# Side-chain swaps in a nanobody directed at a DUF4224 protein

The surface covered by this nanobody, on a DUF4224 domain-containing protein from Xanthomonadaceae, combined hydrophobic and polar helical side chains with a glycine-containing loop near the C-terminus. Nothing described here was made or assayed; all structures and binding effects were computed.

Target sequence: MTALTLSKSEVAQLTRSPQKARQVAFLVRNGIRHYIDAYGWPVVMRSTVEGRDAPSRPEKPKWSPGLI

Starting nanobody: DVQLVESGGGLVQAGGSLRVSCAASGRTSSIYTMGWFRQAPGKEREFVAAINLVVGKTYYADSVKGRFTISRDSAKNTVYLQMNSLKPEDTAVYYCAASASPTRIRYYLEGEYNYWGQGTQVTVSS

Backbone model:
Amino acid sequence: MTALTLSKSEVAQLTRSPQKARQVAFLVRNGIRHYIDAYGWPVVMRSTVEGRDAPSRPEKPKWSPGLI
Amino acid sequence: DVQLVESGGGLVQAGGSLRVSCAASGRTSSIYTMGWFRQAPGKEREFVAAINLVVGKTYYADSVKGRFTISRDSAKNTVYLQMNSLKPEDTAVYYCAASASPTRIRYYLEGEYNYWGQGTQVTVSS
């Protein structure tokens, strides 16, 4: 089962700290979208840090502007 | 600030297996994604595989899915690429790359990666 939000250990790894105040400071400083739970812990969506799976289509073009 | 060193390249017969490694040193706590690219003679460098170091999600180019596996040893800041069922067209210099972005990236694009290794040669003979 893939949780929608990062686990406590994943947030600690992302922010390089086990302390909630330092975790929130990291997220704010780096502009990383997050929410705060009732106990002050940051909640981060998994999609905020995961890369996007490439679809199996050619992506093209045809012709394509290039940048995305 | 961050150095990447590849190892494990060599000569292998078609159908065989080989594992290449990428060791990161320096400010490794700032790295959030590591990946592999390859460049065959006369061709442009292409994406092979990547791993997100926070969540462990892996990504593969279609040409290697089912044959190659990217993994990591978080205790050693090392990423591995296990290459099975090798074909002559897998012959290339394999480059390790790393991104310092804490948010998601387009892992298949070279421009998303801040650090690059020197490359290790993999030669698959028929």
């Amino acid at each position: 089962m893939t949780a929608l939000t990062l686990s406590k250990s994943e947030v600690a790894q992302l922010t390089r700290s086990p302390q909630k105040a330092r975790q929130v400071a990291f997220l704010v400083r780096n502009g990383i979208r997050h929410y705060i739970d009732a106990y002050g812990w940051p909640v981060v969506m998994r999609s905020t840090v995961e890369g996007r799976d490439a679809p199996s289509r050619p992506e093209k073009p045809k012709w394509s502007p290039g940048l995305i | 600030d961050v150095q990447l060193v590849e190892s494990g390249g060599g000569l292998v017969q078609a159908g065989g297996s080989l594992r290449v490694s990428c060791a990161a040193s320096g400010r490794t706590s700032s790295i959030y994604t590591m990946g592999w690219f390859r460049q065959a003679p006369g061709k442009e460098r292409e994406f092979v595989a990547a791993i997100n170091l926070v969540v462990g999600k892996t990504y593969y180019a279609d040409s290697v899915k089912g044959r190659f596996t990217i993994s990591r040893d978080s205790a050693k800041n090392t990423v591995y690429l296990q290459m099975n069922s090798l074909k002559p067209e897998d012959t290339a210099v394999y480059y390790c790359a790393a991104s310092a972005s804490p948010t998601r990236i387009r892992y298949y694009l070279e421009g998303e990666y801040n650090y690059w290794g020197q490359g290790t040669q993999v030669t698959v003979s028929s």

Numbering ran sequentially along each chain, without an antibody scheme. Each mutant was built from and compared with the best design so far, called the reference.

## L53I and P102V

Binder L53, in CDR2, hydrogen-bonded through its backbone to target Q13, while P102, in CDR3, rested on target F26 and I32. The binder with L53I and P102V was a weaker predicted hit than the reference. I53 kept the bond and V102 added target L14, but binder T103 left target I32. Neither swap could be blamed individually.

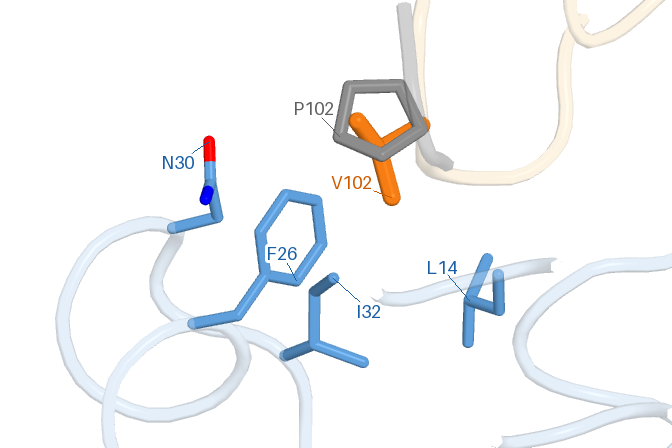
P102V near target L14, F26, N30 and I32, with the old side chain gray, the new one orange and target residues blue. In every panel, a dashed line is a polar contact in that particular model; the text goes by what most predictions agree on, which may be fewer bonds.

## P102I

P102I alone replaced the proline lying against target F26 and I32. The modelled complex seemed more loosely bound. Isoleucine kept both contacts and reached target N30, but binder T103 again lost target I32. The larger side chain may have displaced its neighbour.

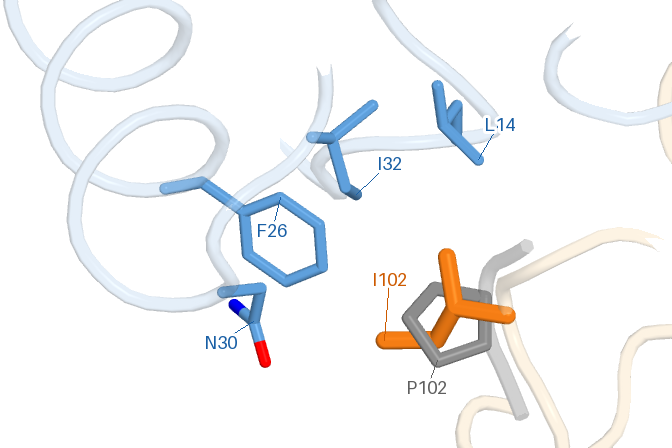
P102I with target L14, F26, N30 and I32.

## Y32Q and R104Y

Binder Y32, in CDR1, lay against target L14 and hydrogen-bonded to its backbone and to target R16. Binder R104, in CDR3, shared a backbone hydrogen bond with target T48 and touched V49 and E50. Together, Y32Q and R104Y appeared strongly unfavorable to predicted binding. No reliable binding arrangement emerged. Glutamine may have been a poor substitute for the ring, but the two effects were inseparable.

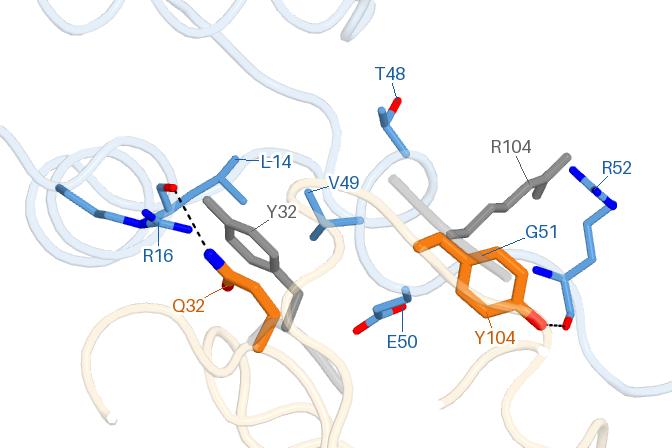
Y32Q and R104Y with target L14, R16 and T48 through R52.

## N52H

Binder N52, in CDR2, hydrogen-bonded to the backbone of target V49. N52H could be called a predicted winner, and it became the reference. Histidine kept the bond and also pressed against the valine, while binder V54 gained target Q13. The ring probably helped by adding packing surface without giving up the polar contact.

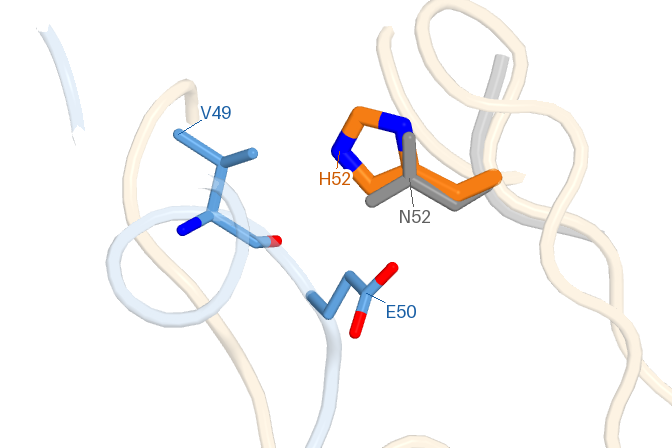
N52H beside target V49 and E50.

## P102V and R106L

In the new reference, binder P102 touched target F26, N30 and I32, and binder R106, also in CDR3, lay against target R52. The computed outcome for P102V with R106L was a large loss. Valine traded target N30 for L14, and leucine only grazed target R52 and D53. Binder T103 and Y107 lost target I32 and G51, respectively, suggesting that CDR3 had loosened through either swap or both.

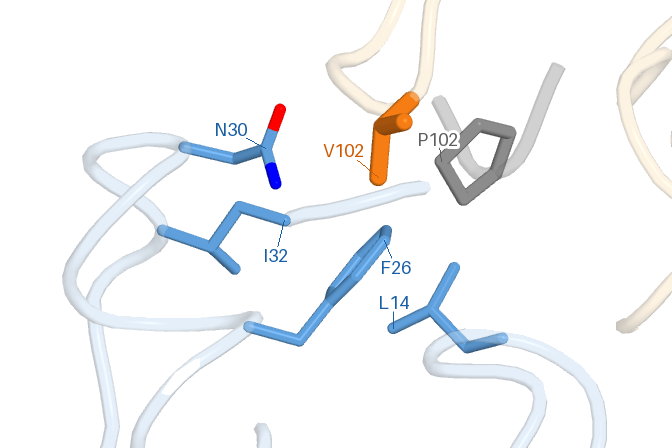
P102V among target L14, F26, N30 and I32.

## P102I

P102I was next placed alongside binder H52, replacing the proline on target F26, N30 and I32. This binder was a stronger predicted hit and became the reference. Isoleucine retained all those partners and added target L14, this time without costing binder T103 its contact. It apparently filled the largely hydrophobic patch better. Since the same swap had lost earlier, its value seemed to depend on H52.

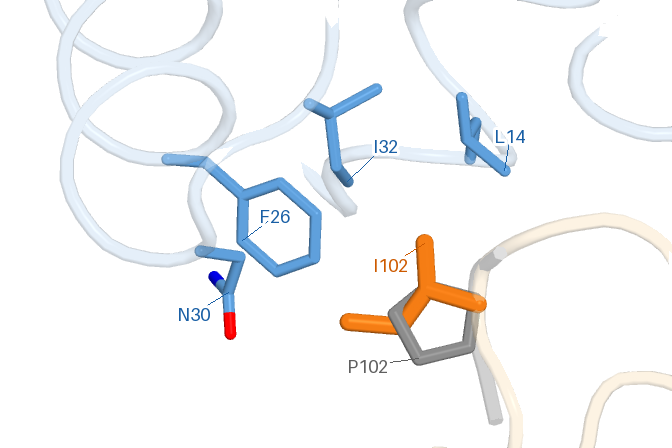
P102I against target L14, F26, N30 and I32.

## Y108N

Binder Y108, in CDR3, rested on target A54 and P55. With Y108N, the modelled complex seemed about as tightly bound, and the reference was kept. Asparagine gave up target P55 but hydrogen-bonded to D53 and the backbone of A54, while binder Y107 gained a backbone bond with target R52. Polar contacts plausibly compensated for the missing ring.

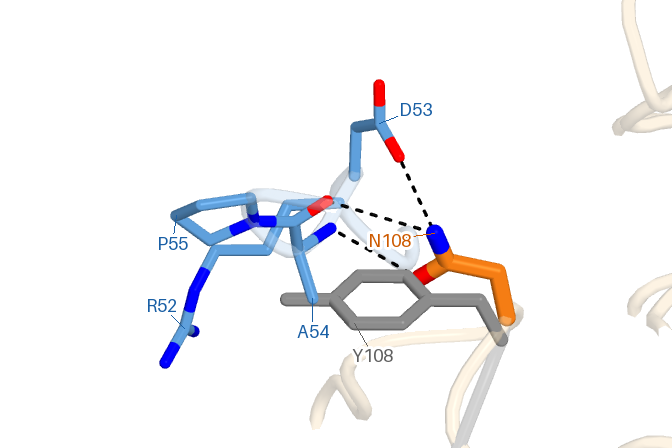
Y108N beside target R52, D53, A54 and P55.

## V54L and R104V

Binder V54, in CDR2, sat against target E10, Q13 and L14. Binder R104 held its backbone bond with target T48 and touched T48 and V49, close to the similarly charged target R52. Combining V54L and R104V appeared very unfavorable to predicted binding. The mutant could not be placed with confidence. Leucine might have crowded the target helix, or the β-branched valine strained CDR3, but neither was tried alone.

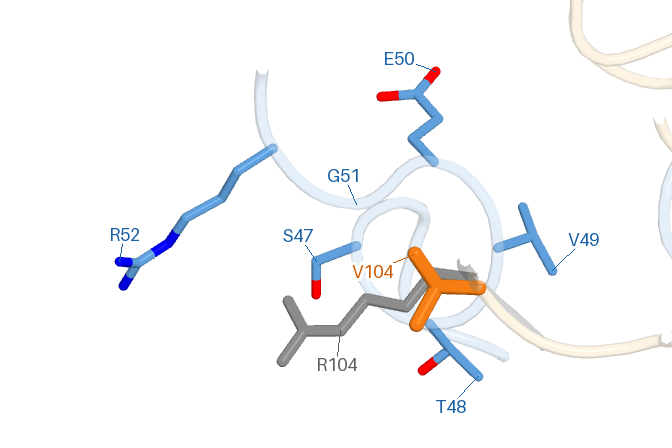
R104V with target S47 through R52.

## V55L

Binder V55, in CDR2, touched target E50. V55L counted as a predicted loser and was dropped. Leucine also reached target E10 and V49, but binder H52 no longer packed against target V49, and binder V54 left target L14. The extra bulk seemed to make its contacts at the expense of more useful ones.

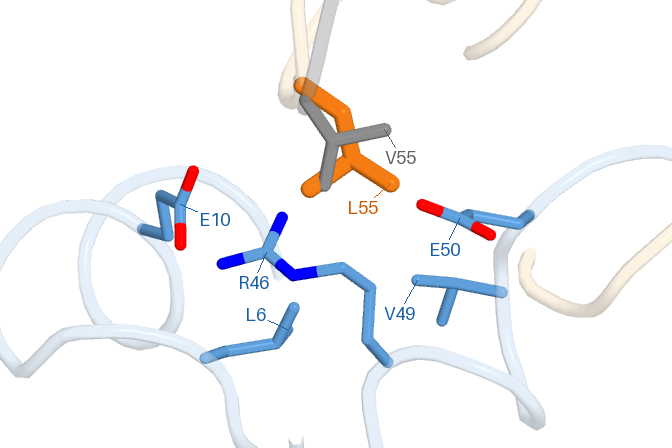
V55L among target L6, E10, R46, V49 and E50.

## R104P

R104P replaced the binder arginine that touched target T48 and V49 and bonded to the T48 backbone. The computed outcome was a large loss. Proline merely brushed target V49 and G51, and the bond disappeared, as did the hydrogen bond from binder Y32 to target R16 and packing by binder H52 and T103. Proline lacks an amide hydrogen and restricts the backbone, which probably prevented the two chains from pairing here.

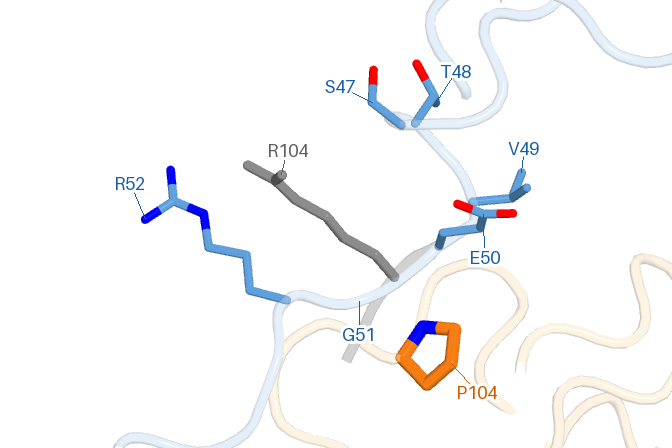
R104P alongside target S47 through R52.

## V54H and I102V

Binder V54 contacted target E10, Q13 and L14, and binder I102 spanned target L14, F26, N30 and I32. The binder with V54H and I102V was a far weaker predicted hit, and no dependable complex was obtained. A bulkier, polar ring and a shortened hydrophobic side chain could each have spoiled the packing around target L14.

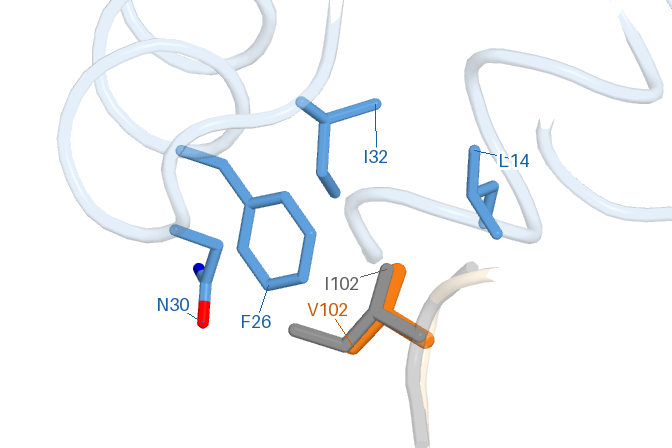
I102V with target L14, F26, N30 and I32.

## R104W

R104W put a large aromatic group in place of the binder arginine lying on target T48 and V49. The modelled complex seemed just as tightly bound, so the reference stood. Tryptophan preserved the backbone bond to target T48 and extended over E50 and G51, while binder Y59 and Y107 lost their contacts with target G51. These changes may have cancelled. Neither a positive charge nor a slender side chain appeared essential here.

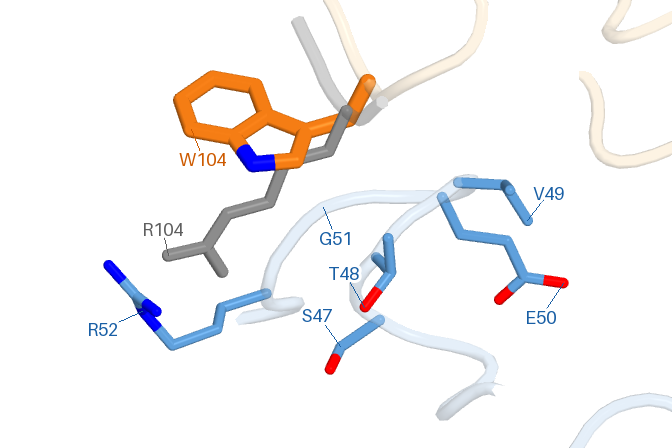
R104W beside target S47 through R52.

## Y32E

Binder Y32 packed against target L14 and hydrogen-bonded to its backbone and to target R16. Y32E appeared strongly unfavorable to predicted binding, leaving no credible bound structure. Glutamate might in principle have paired with target R16, but it probably could not reproduce the tyrosine's reach, its cover over the leucine or its donation of a hydrogen bond.

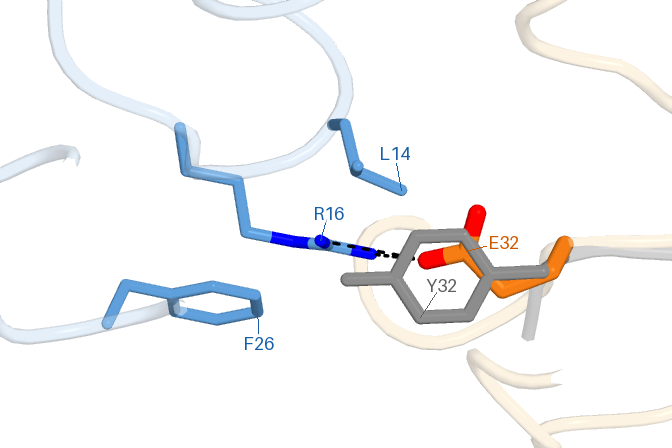
Y32E near target L14, R16 and F26.

## K57D and R104Q

Binder K57, in CDR2, lay against target E50, and binder R104 against target T48 and V49. K57D with R104Q was a heavy predicted loser, and its position on the target remained unresolved. Aspartate would have brought negative charge near target E50, a plausible source of repulsion, although a contribution from glutamine could not be excluded.

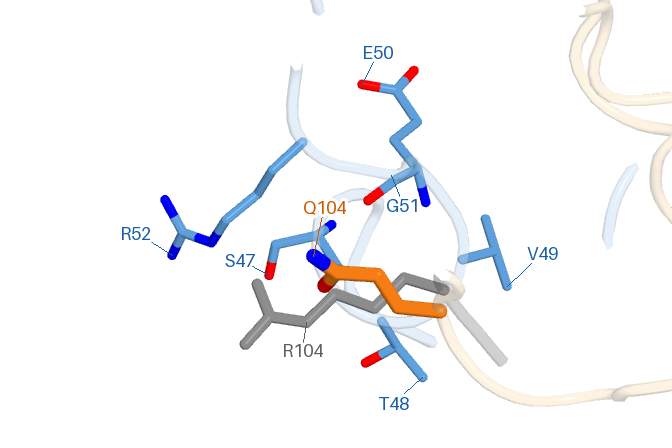
R104Q, laid onto the earlier design's pose, with target S47 through R52.

## Y107L

Binder Y107, in CDR3, rested on target G51. The computed outcome for Y107L was a wash, and tyrosine was retained. Leucine kept that contact and added packing and a backbone hydrogen bond with target R52. An aromatic ring thus seemed unnecessary, though the contacts did not explain why the additions brought no gain.

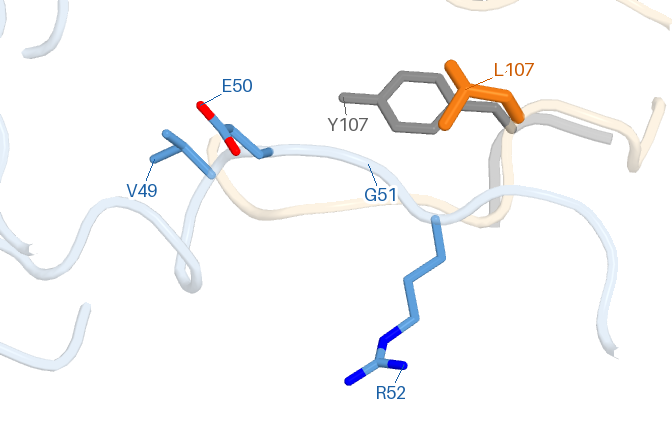
Y107L with target V49, E50, G51 and R52.

## H52V and Y59M

In CDR2, binder H52 leaned on target V49, while binder Y59 covered target G51 and hydrogen-bonded to its backbone. The binder with H52V and Y59M was a much weaker predicted hit. Valine shifted to target E50, methionine scarcely reached target D53, and binder V54, I102 and R104 each lost a partner. Removing both polar rings probably unseated the binder from the target loop, though their separate shares were unknown.

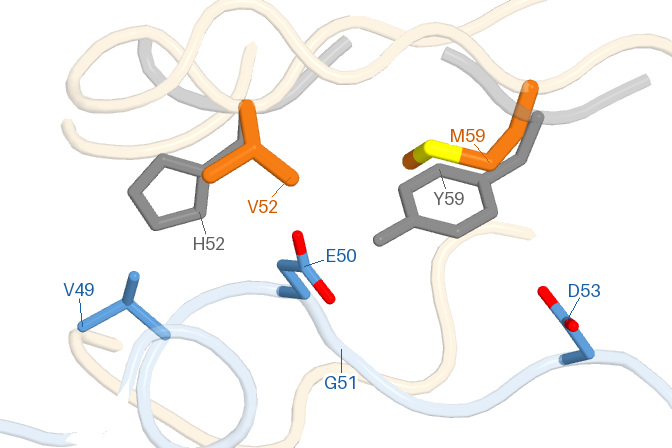
H52V and Y59M with target V49, E50, G51 and D53.

## R104G and Y108K

Binder R104 paired with the backbone of target T48 but sat near the positive target R52, while binder Y108 lay on target A54 and P55. With R104G and Y108K, the modelled complex seemed more tightly bound, and both swaps were kept. Glycine preserved the T48 bond, and the backbones of binder G104 and Y107 gained hydrogen bonds to target R52. Lysine formed a salt bridge with target D53. Relief of repulsion, closer backbone approach and the new charge pair could all have contributed; neither swap was isolated.

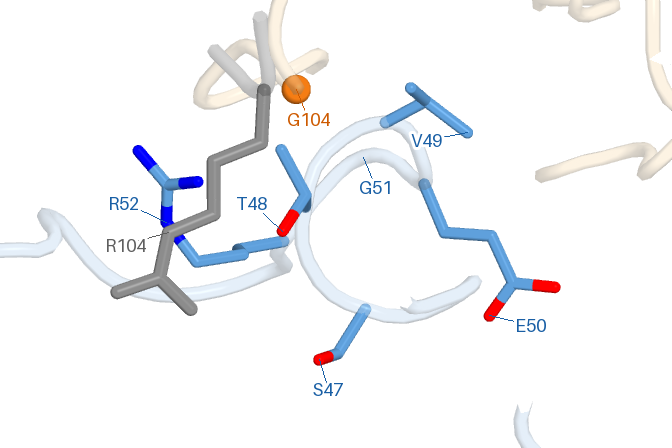
R104G alongside target S47 through R52.

## The final design and the target's preferences

The best design overall carried N52H, P102I, R104G and Y108K. It was predicted to bind far better than the starting nanobody, with a confidently modelled interface.

Final nanobody: DVQLVESGGGLVQAGGSLRVSCAASGRTSSIYTMGWFRQAPGKEREFVAAIHLVVGKTYYADSVKGRFTISRDSAKNTVYLQMNSLKPEDTAVYYCAASASITGIRYKLEGEYNYWGQGTQVTVSS

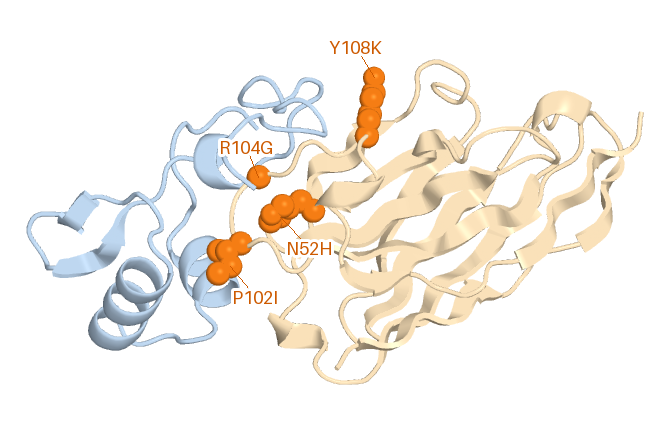
The whole final complex, with the target pale blue, the binder pale orange and side chains that differ from the start as orange spheres.

On the side of the interface around target L14, the predictions favored tyrosine at binder position 32, combining packing with hydrogen bonds to target L14 and R16. They favored isoleucine at binder 102, across target L14, F26, N30 and I32, but only once H52 was present. Valine remained the best-supported choice at binder 54, although its replacements were tried only in pairs.

Along target T48 to D53, the predictions favored backbone hydrogen bonding and complementary charge. Histidine at binder 52 supplied both packing and a bond to target V49, and the best design retained binder K57 by target E50 and binder Y59 on target G51. Binder 104 appeared to need an available backbone more than a particular side chain, with glycine doing best when accompanied by lysine at 108, opposite target D53. Binder 107 tolerated leucine, and 108 asparagine.

The predictions argued against proline at binder 104, glutamate at 32 and leucine at 55, and less certainly against an acid at 57. Additional contacts tended not to pay when they displaced those of neighbouring residues.